The target was an Lrp/AsnC family transcriptional regulator.

Target sequence: MDEILEILEKDARITAQEIAKLTKKDVASVKKKIKKFEKEGIILRYKTVINEQLIETQNKKIRALIEVNVLPQKNLGFDYIAERIYKFPEVTSCYLVSGTYDLLIVVEGRDMQTISNFIAEKLSPLEHVRGTVTHFLLKKYKEDNVILKYRDENKRIAISY

Starting minibinder sequence: MSLIEKLVKKGVNVYNPKSDIAVYAKMHKDRLIVQIIRYEEEGLTDRAFVLENPTEEKLLEALKKVLSEEEIEELREAASQ

Predicted starting complex, target first:
């Protein structure tokens, strides 16, 4: 993988000036290469990893990992049904996986009932969907190579005194 | 009345307090969509399966893959009320 891409993957807010220092290249060359990656679709988006446990939110969402068993469409394979699934706005990730099920999707909703309703009303009725197993995300310990720290209420209480 | 008919007619919850599960079913064309919610201390699990051209035998075979024999009997008892 290109060294600039490796650096950006670890720190998306790093400046071209800092990348230039790390790679021993001139800043203009780095800026040009990043712009080319964006134009070519090699860089699709810059993402922030947020520890949601540390923020106050009025509309906190929950997430579920859903195993989906499908019957592939003739000659179209899994891509046909995957497309129908990932176009649902509730679906934030969709992966073709090896093993005992076919797709792993990530779904967001207001609560567990909302996600269960999505499964029953939108996902399961799709002609090629044979079954699902839903795992609600209870805690995230590490995501995108970032360790998520939880508030230490006992430790915080002691400090506040 | 068959188990399929009882589950579809109630449309909401067949909740069995002994097993802490709810089973929903609905027909979509010739397909029976069955959803099993198991309530646990820290949340719930949700399993769904689809039966094409459903029969009582197909339903029972599919239920045996995810529920114990005791849980199935409790479901039948609850659905009969």
């Amino acid at each position: 993988m290109d060294e600039i891409l490796e650096i950006l993957e670890k720190d998306a807010r790093i400046t071209a000036q800092e990348i230039a220092k790390l790679t021993k290249k001139d800043v203009a060359s780095v800026k040009k290469k990043i712009k080319k990656f964006e134009k070519e679709g090699i860089i699709l988006r810059y993402k922030t990893v947020i520890n949601e446990q540390l923020i106050e939110t009025q509309n906190k969402k929950i997430r579920a990992l859903i195993e989906v068993n499908v019957l592939p469409q003739k000659n179209l394979g899994f891509d046909y049904i995957a497309e129908r699934i990932y176009k649902f706005p509730e679906v934030t990730s969709c992966y073709l996986v090896s093993g005992t099920y076919d797709l792993l999707i990530v779904v967001e909703g207001r609560d567990m009932q909302t996600i269960s309703n999505f499964i029953a009303e939108k996902l399961s009725p799709l002609e090629h969907v044979r079954g699902t197993v839903t795992h609600f995300l209870l805690k995230k310990y590490k995501e995108d190579n970032v360790i998520l720290k939880y508030r230490d209420e006992n430790k915080r209480i002691a400090i506040s005194y | 009345m068959s188990l399929i008919e009882k589950l579809v007619k109630k449309g909401v919850n067949v909740y069995n307090p002994k097993s802490d599960i709810a089973v929903y079913a609905k027909m979509h064309k010739d397909r029976l969509i069955v959803q099993i919610i198991r309530y646990e201390e820290e949340g719930l699990t949700d399993r769904a399966f689809v039966l094409e051209n459903p029969t009582e035998e197909k339903l029972l075979e599919a239920l045996k893959k995810v529920l114990s024999e005791e849980e199935i009997e409790e479901l039948r008892e609850a659905a009969s009320q």

All structures and outcomes were computed, with variants judged by predicted interface scores rather than measured affinities.

## Variant 1: E42K+A48E

Binder E42, in a loop, grazed target L138, while A48, in strand 4, shared a backbone hydrogen bond with target T132. Together, E42K+A48E was predicted to impair binding severely relative to the starting design, which remained the reference. The variant could not be placed reliably on the target. A charge beside the paired strands may have been costly to bury, but neither edit was tested alone.

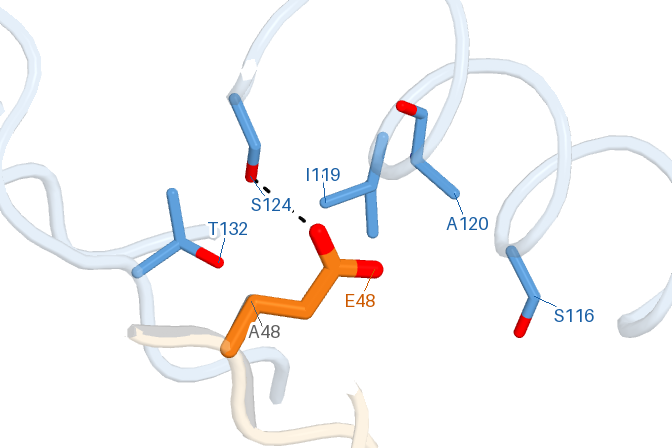
A48E is shown with the old side chain in gray, the new one in orange, and target S116, I119, A120, S124 and T132 in blue. These views use one predicted model apiece and draw its polar contacts as dashes; the text counts only contacts that most of the models share.

## Variant 2: A48V

A48V enlarged the binder alanine that paired with target T132. The edit was predicted to improve binding, and the variant became the reference. Valine kept the backbone bond and also rested against target I119. Its branched, nonpolar side chain suits a strand and may have fitted well beside the target helix.

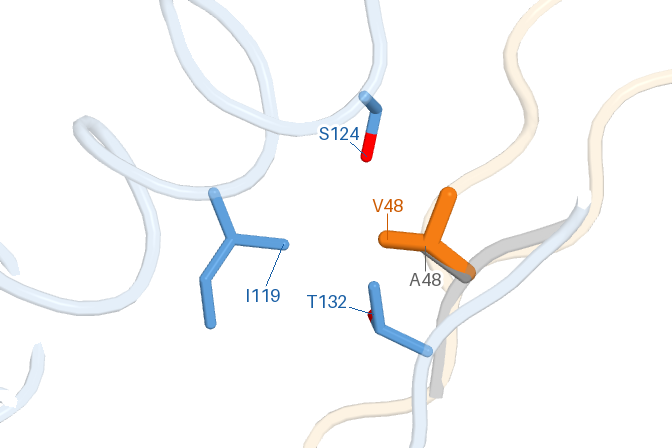
A48V is shown with target I119, S124 and T132.

## Variant 3: R31K+D46K

R31K+D46K put lysine at two polar binder positions. R31, in strand 3, had hydrogen-bonded to the backbone of target P125, L126 and V129. D46, in strand 4, had hydrogen-bonded to target S116 and lain against target T134, pairing with its backbone. The variant was far inferior by the score and was dropped. No dependable binding mode emerged. Lysine probably reproduced neither arginine's spread of hydrogen-bond donors nor aspartate's role as an acceptor, although the two effects were not separated.

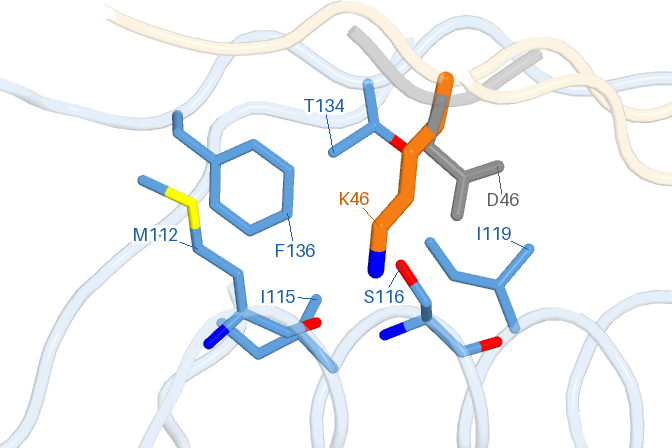
D46K is overlaid on the reference pose near target S116, T134 and F136.

## Variant 4: K26Y

K26Y replaced a lysine in binder strand 2 that formed a salt bridge with target E121 and a hydrogen bond to the backbone of target A120. It was predicted to boost binding and was carried forward. Tyrosine retained the A120 bond without the salt bridge, while binder Q35 and V50 gained contacts with target A120 and V129, respectively. The benefit may therefore have come from a closer fit across the sheet.

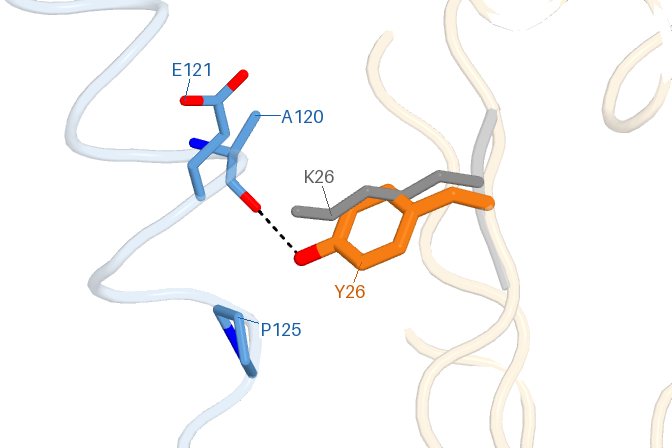
K26Y is shown with target A120, E121 and P125.

## Variant 5: I33Q+V48Q

Binder I33, in strand 3, lay against target S124 and P125, and V48 paired with the backbone of target T132. I33Q+V48Q was expected to hurt binding greatly and was not kept. The geometry of the complex became uncertain. Flexible, polar glutamines were plausibly poor substitutes for compact nonpolar residues here, though either edit could have been responsible.

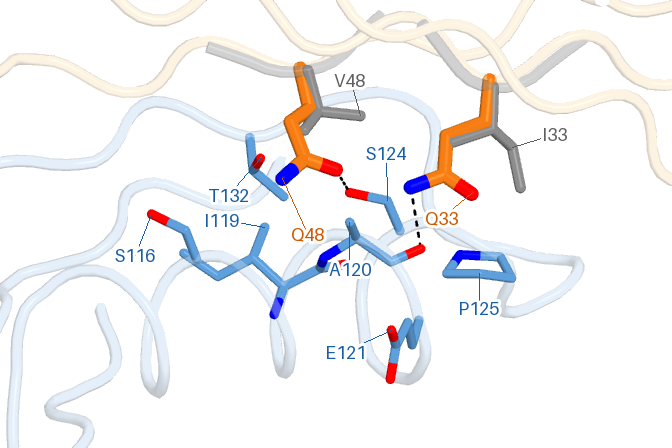
I33Q+V48Q is shown with target I119, S124, P125 and T132.

## Variant 6: D30G+L44A

D30G+L44A shortened two binder residues: D30, in a loop without persistent target contact, and L44, which met target M112 and F136 from strand 4. The variant was superior by the score and became the reference. A44 touched only F136, and G30 remained off the interface. Glycine may have eased the turn, or alanine may have fitted better beside F136, but neither could be credited alone.

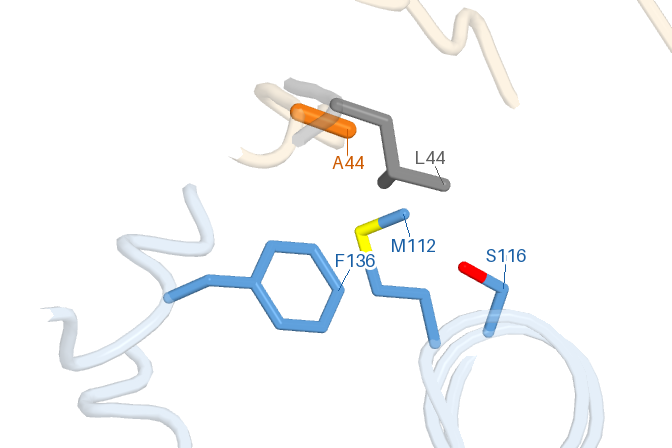
L44A is shown with target M112, S116 and F136.

## Variant 7: V48A

V48A restored alanine where the binder paired with target T132. The edit was predicted to be strongly deleterious, so valine stayed. The backbone bond survived, which suggested that the bulk or strand preference of valine mattered in this sequence context.

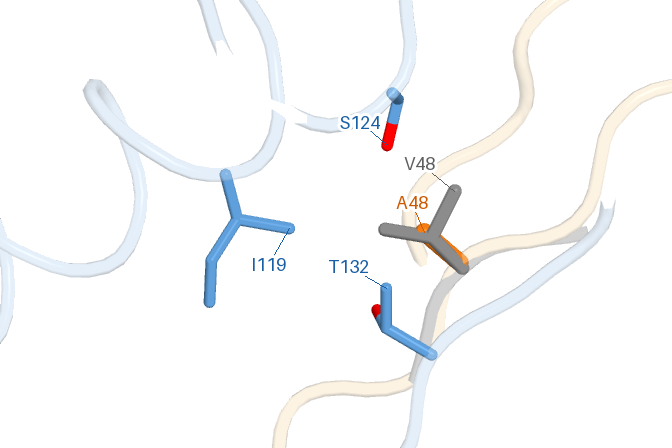
V48A is shown with target I119, S124 and T132.

## Variant 8: A44L+D46H

A44L+D46H altered binder strand 4, where A44 touched target F136 and D46 bonded to target S116 and T134. The pair was predicted to diminish binding sharply and was discarded. The binder took up no well-defined position. Since leucine had been accommodated in earlier references, the bulky, largely uncharged histidine was the likelier cause, although it was not tested alone.

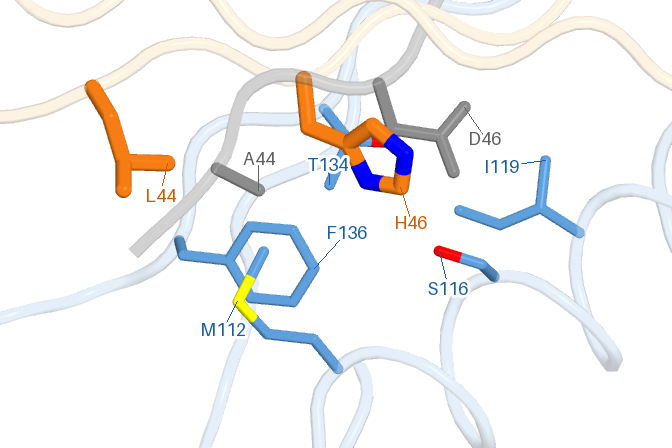
A44L+D46H is shown with target M112, S116, T134 and F136.

## Variant 9: Y26P

Y26P removed the binder tyrosine that hydrogen-bonded to the backbone of target A120. The edit was predicted to be neutral, and the reference was unchanged. Proline made no lasting target contact, so the A120 bond appeared dispensable in this variant. The contacts did not explain why a residue that usually disrupts strands was tolerated.

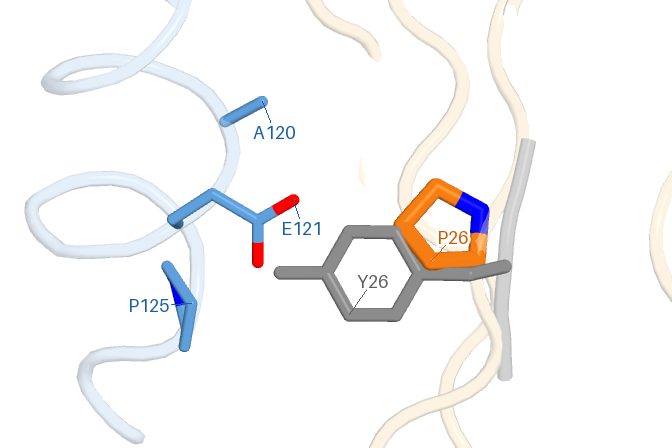
Y26P is shown with target A120, E121 and P125.

## Variant 10: A44I

A44I placed a larger, branched side chain where the binder met target F136. The variant was far inferior by the score, and alanine was retained. Isoleucine reached both target M112 and F136, as leucine had, so wider contact was no guarantee of benefit. Its bulk may have disturbed the seating of the strand.

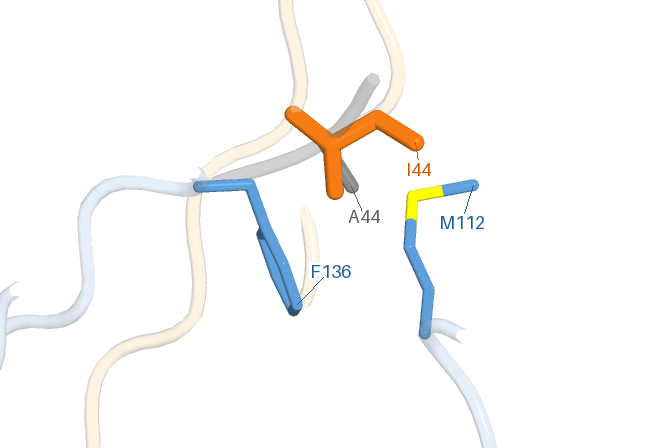
A44I is shown with target M112 and F136.

## Variant 11: Y26F

Y26F deleted the hydroxyl from binder Y26, a hydrogen-bond partner of target A120. It was predicted to impair binding greatly and was not adopted. No reliable complex was obtained. Phenylalanine cannot donate a side-chain hydrogen bond, but the tolerance of proline argued against that as the whole explanation. A large, wholly nonpolar group may have been unfavorable near target E121.

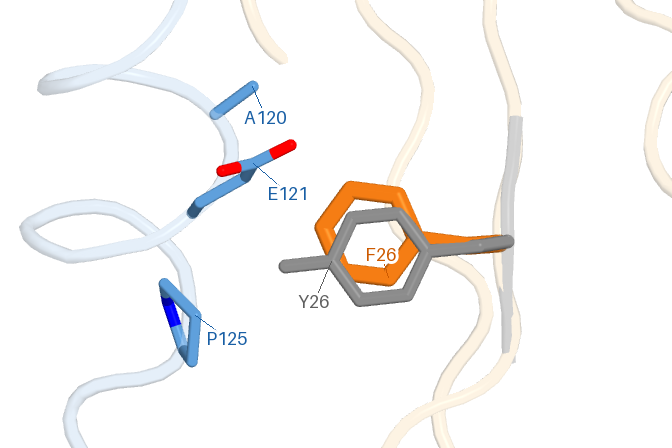
Y26F is overlaid on the reference pose beside target A120, E121 and P125.

## Variant 12: A22S+Y26M

In binder strand 2, A22 had no consistent target contact, whereas Y26 bonded to target A120. A22S+Y26M was expected to hurt binding substantially, and the reference stood. The binder's placement was unresolved. Methionine may have shared phenylalanine's drawback of nonpolar bulk, although serine could also have weakened the strand.

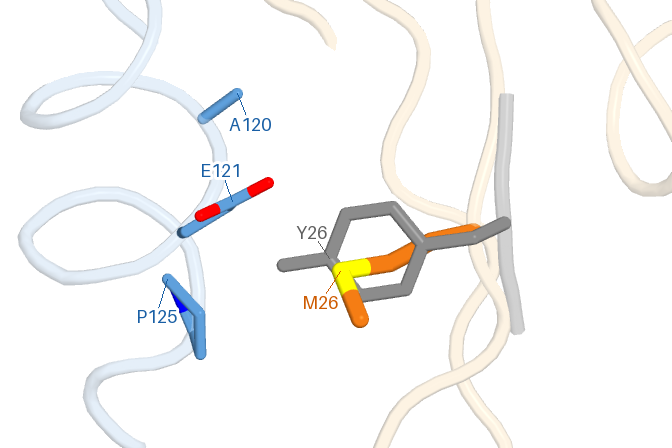
Y26M is overlaid on the reference pose beside target A120, E121 and P125.

## Variant 13: E42K+D46S

E42K+D46S removed two acidic binder residues: E42, in marginal contact with target L138, and D46, bonded to target S116 and T134. The combination was predicted to be highly deleterious and was set aside. Its contacts could not be assigned with confidence. Serine may have been too short to reach S116, but E42K had also appeared in an earlier unfavorable pair, leaving the cause ambiguous.

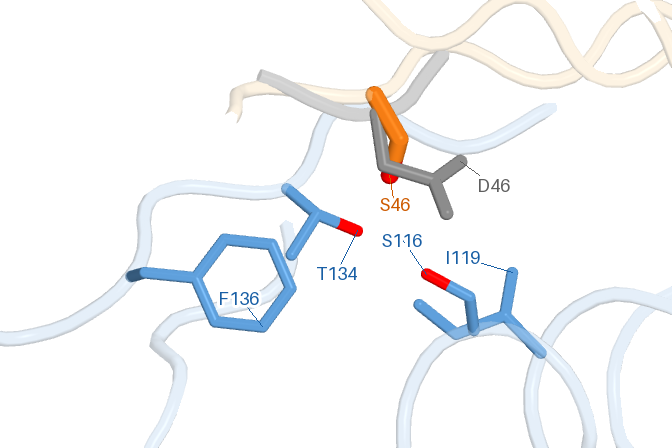
D46S is overlaid on the reference pose near target S116, I119, T134 and F136.

## Variant 14: Y26L

Y26L substituted an aliphatic residue for the binder tyrosine bonded to target A120. It was predicted to diminish binding severely, so tyrosine remained. No convincing arrangement of the two chains was found. As with phenylalanine and methionine, the result suggested that bulk without a polar tip suited this site poorly.

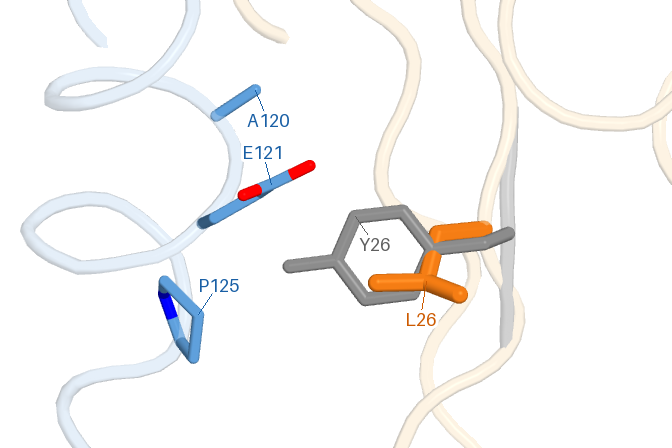
Y26L is overlaid on the reference pose beside target A120, E121 and P125.

## Variant 15: I4M

I4M changed a residue in binder helix 1 that had no sustained contact with the target. The edit was predicted to be beneficial and entered the reference. Methionine also stayed clear of the target, but binder E42 now settled against target L138. A small adjustment within the binder's fold was possible, though the contacts offered no direct explanation.

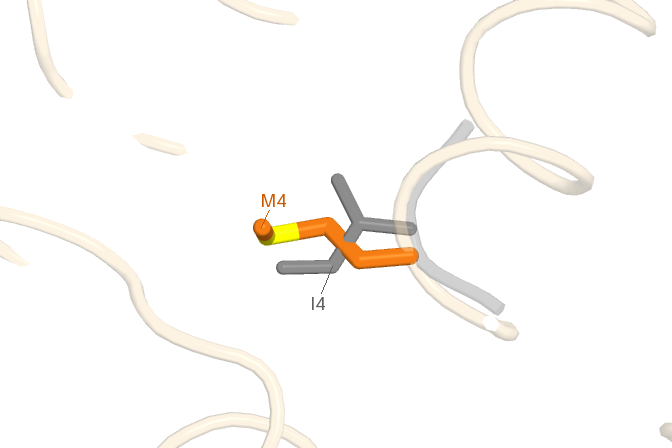
I4M is shown with no target residue near enough to be drawn.

## Variant 16: Y24W

Y24W enlarged an aromatic residue in binder strand 2 that lay against target A120 and hydrogen-bonded to target E121. The variant was inferior by the score and was not retained. Tryptophan touched both residues but lacked the hydrogen bond, while binder Q35 gained contact with target A120. The added packing apparently did not make up for the lost polar interaction.

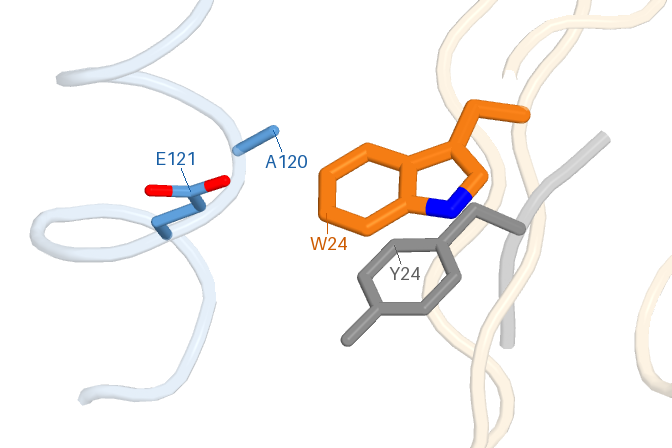
Y24W is shown with target A120 and E121.

## Variant 17: I21V+V48A

I21V+V48A trimmed binder I21, a strand 2 residue without regular target contact, and V48, the backbone partner of target T132. The variant was about equal by the score, so the reference was kept. V21 stayed off the interface, and A48 preserved the backbone bond. Binder Q35, A44 and V50 gained contacts with target S116, M112 and S124, respectively, while binder E42 lost its contact with target L138. This repacking may have offset the earlier cost of V48A, but both I21V and I4M had been added since that comparison.

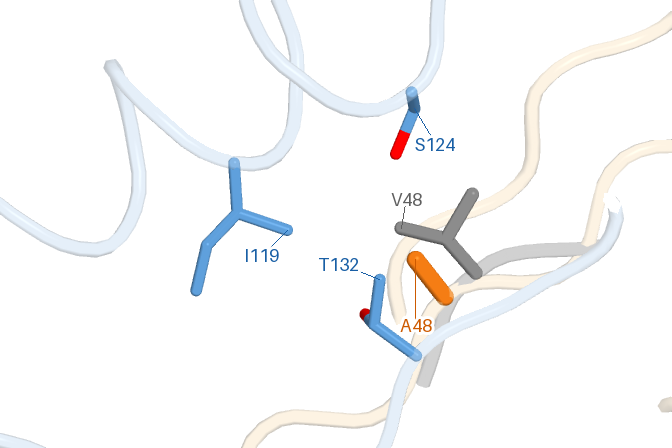
V48A is shown with target I119, S124 and T132.

## Variant 18: Q35E

Q35E exchanged an amide for a carboxylate in binder strand 3, where Q35 hydrogen-bonded to the backbone of target S116. The edit was predicted to impair binding severely and was rejected. The complex could no longer be modelled with confidence. Glutamate cannot donate a hydrogen bond to a backbone carbonyl, and probably left an unsatisfied charge against the target helix.

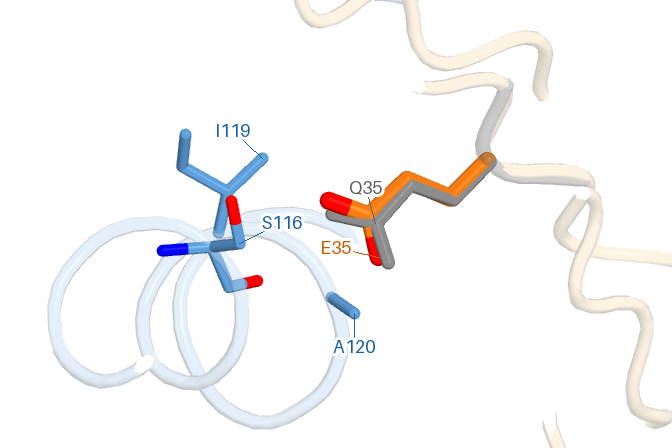
Q35E is overlaid on the reference pose near target S116, I119 and A120.

## The final design and the target's preferences

The best design was variant 15, which carried I4M+K26Y+D30G+L44A+A48V. It was far superior to the start by the score, and its interface was predicted with confidence.

Final sequence: MSLMEKLVKKGVNVYNPKSDIAVYAYMHKGRLIVQIIRYEEEGATDRVFVLENPTEEKLLEALKKVLSEEEIEELREAASQ

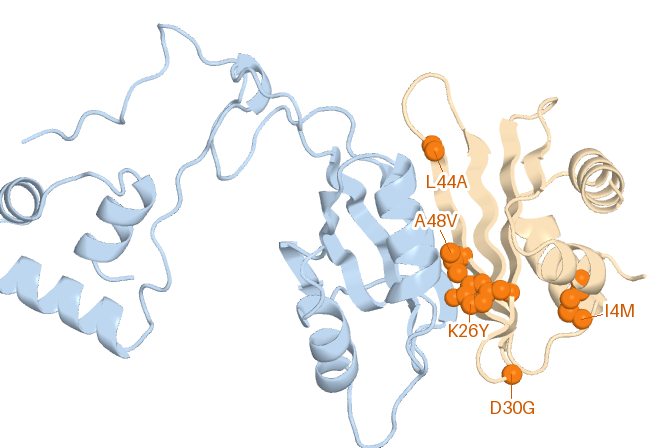
The final complex is shown with the target in pale blue, the binder in pale orange, and side chains that differ from the start as orange spheres.

The predictions favored a binder strand paired with the target's, with binder D46, V48 and V50 bonded to the backbones of target T134, T132 and R130, and binder R47 against target V133. Aspartate appeared to suit position 46, where it reached target S116, although its replacements were only tested alongside other edits. Position 48 favored a compact nonpolar residue, with valine more dependable than alanine, and position 44 favored a small one beside target F136.

Against the target helix, the predictions favored uncharged hydrogen-bond donors: binder Y24 for target E121, Y26 for the A120 backbone and Q35 for the S116 backbone. In the adjoining target loop, P125 was covered by binder H28 and I33, while binder R31 bonded to the backbone of target P125, L126 and E127. Outside the interface, methionine was preferred to isoleucine at binder position 4.

The clearest features to avoid in the binder were a negative charge at 35, isoleucine at 44, large nonpolar residues at 26 and, less severely, tryptophan at 24. Paired edits also cast doubt on lysine at 31 or 42 and on polar residues at 33 or 48.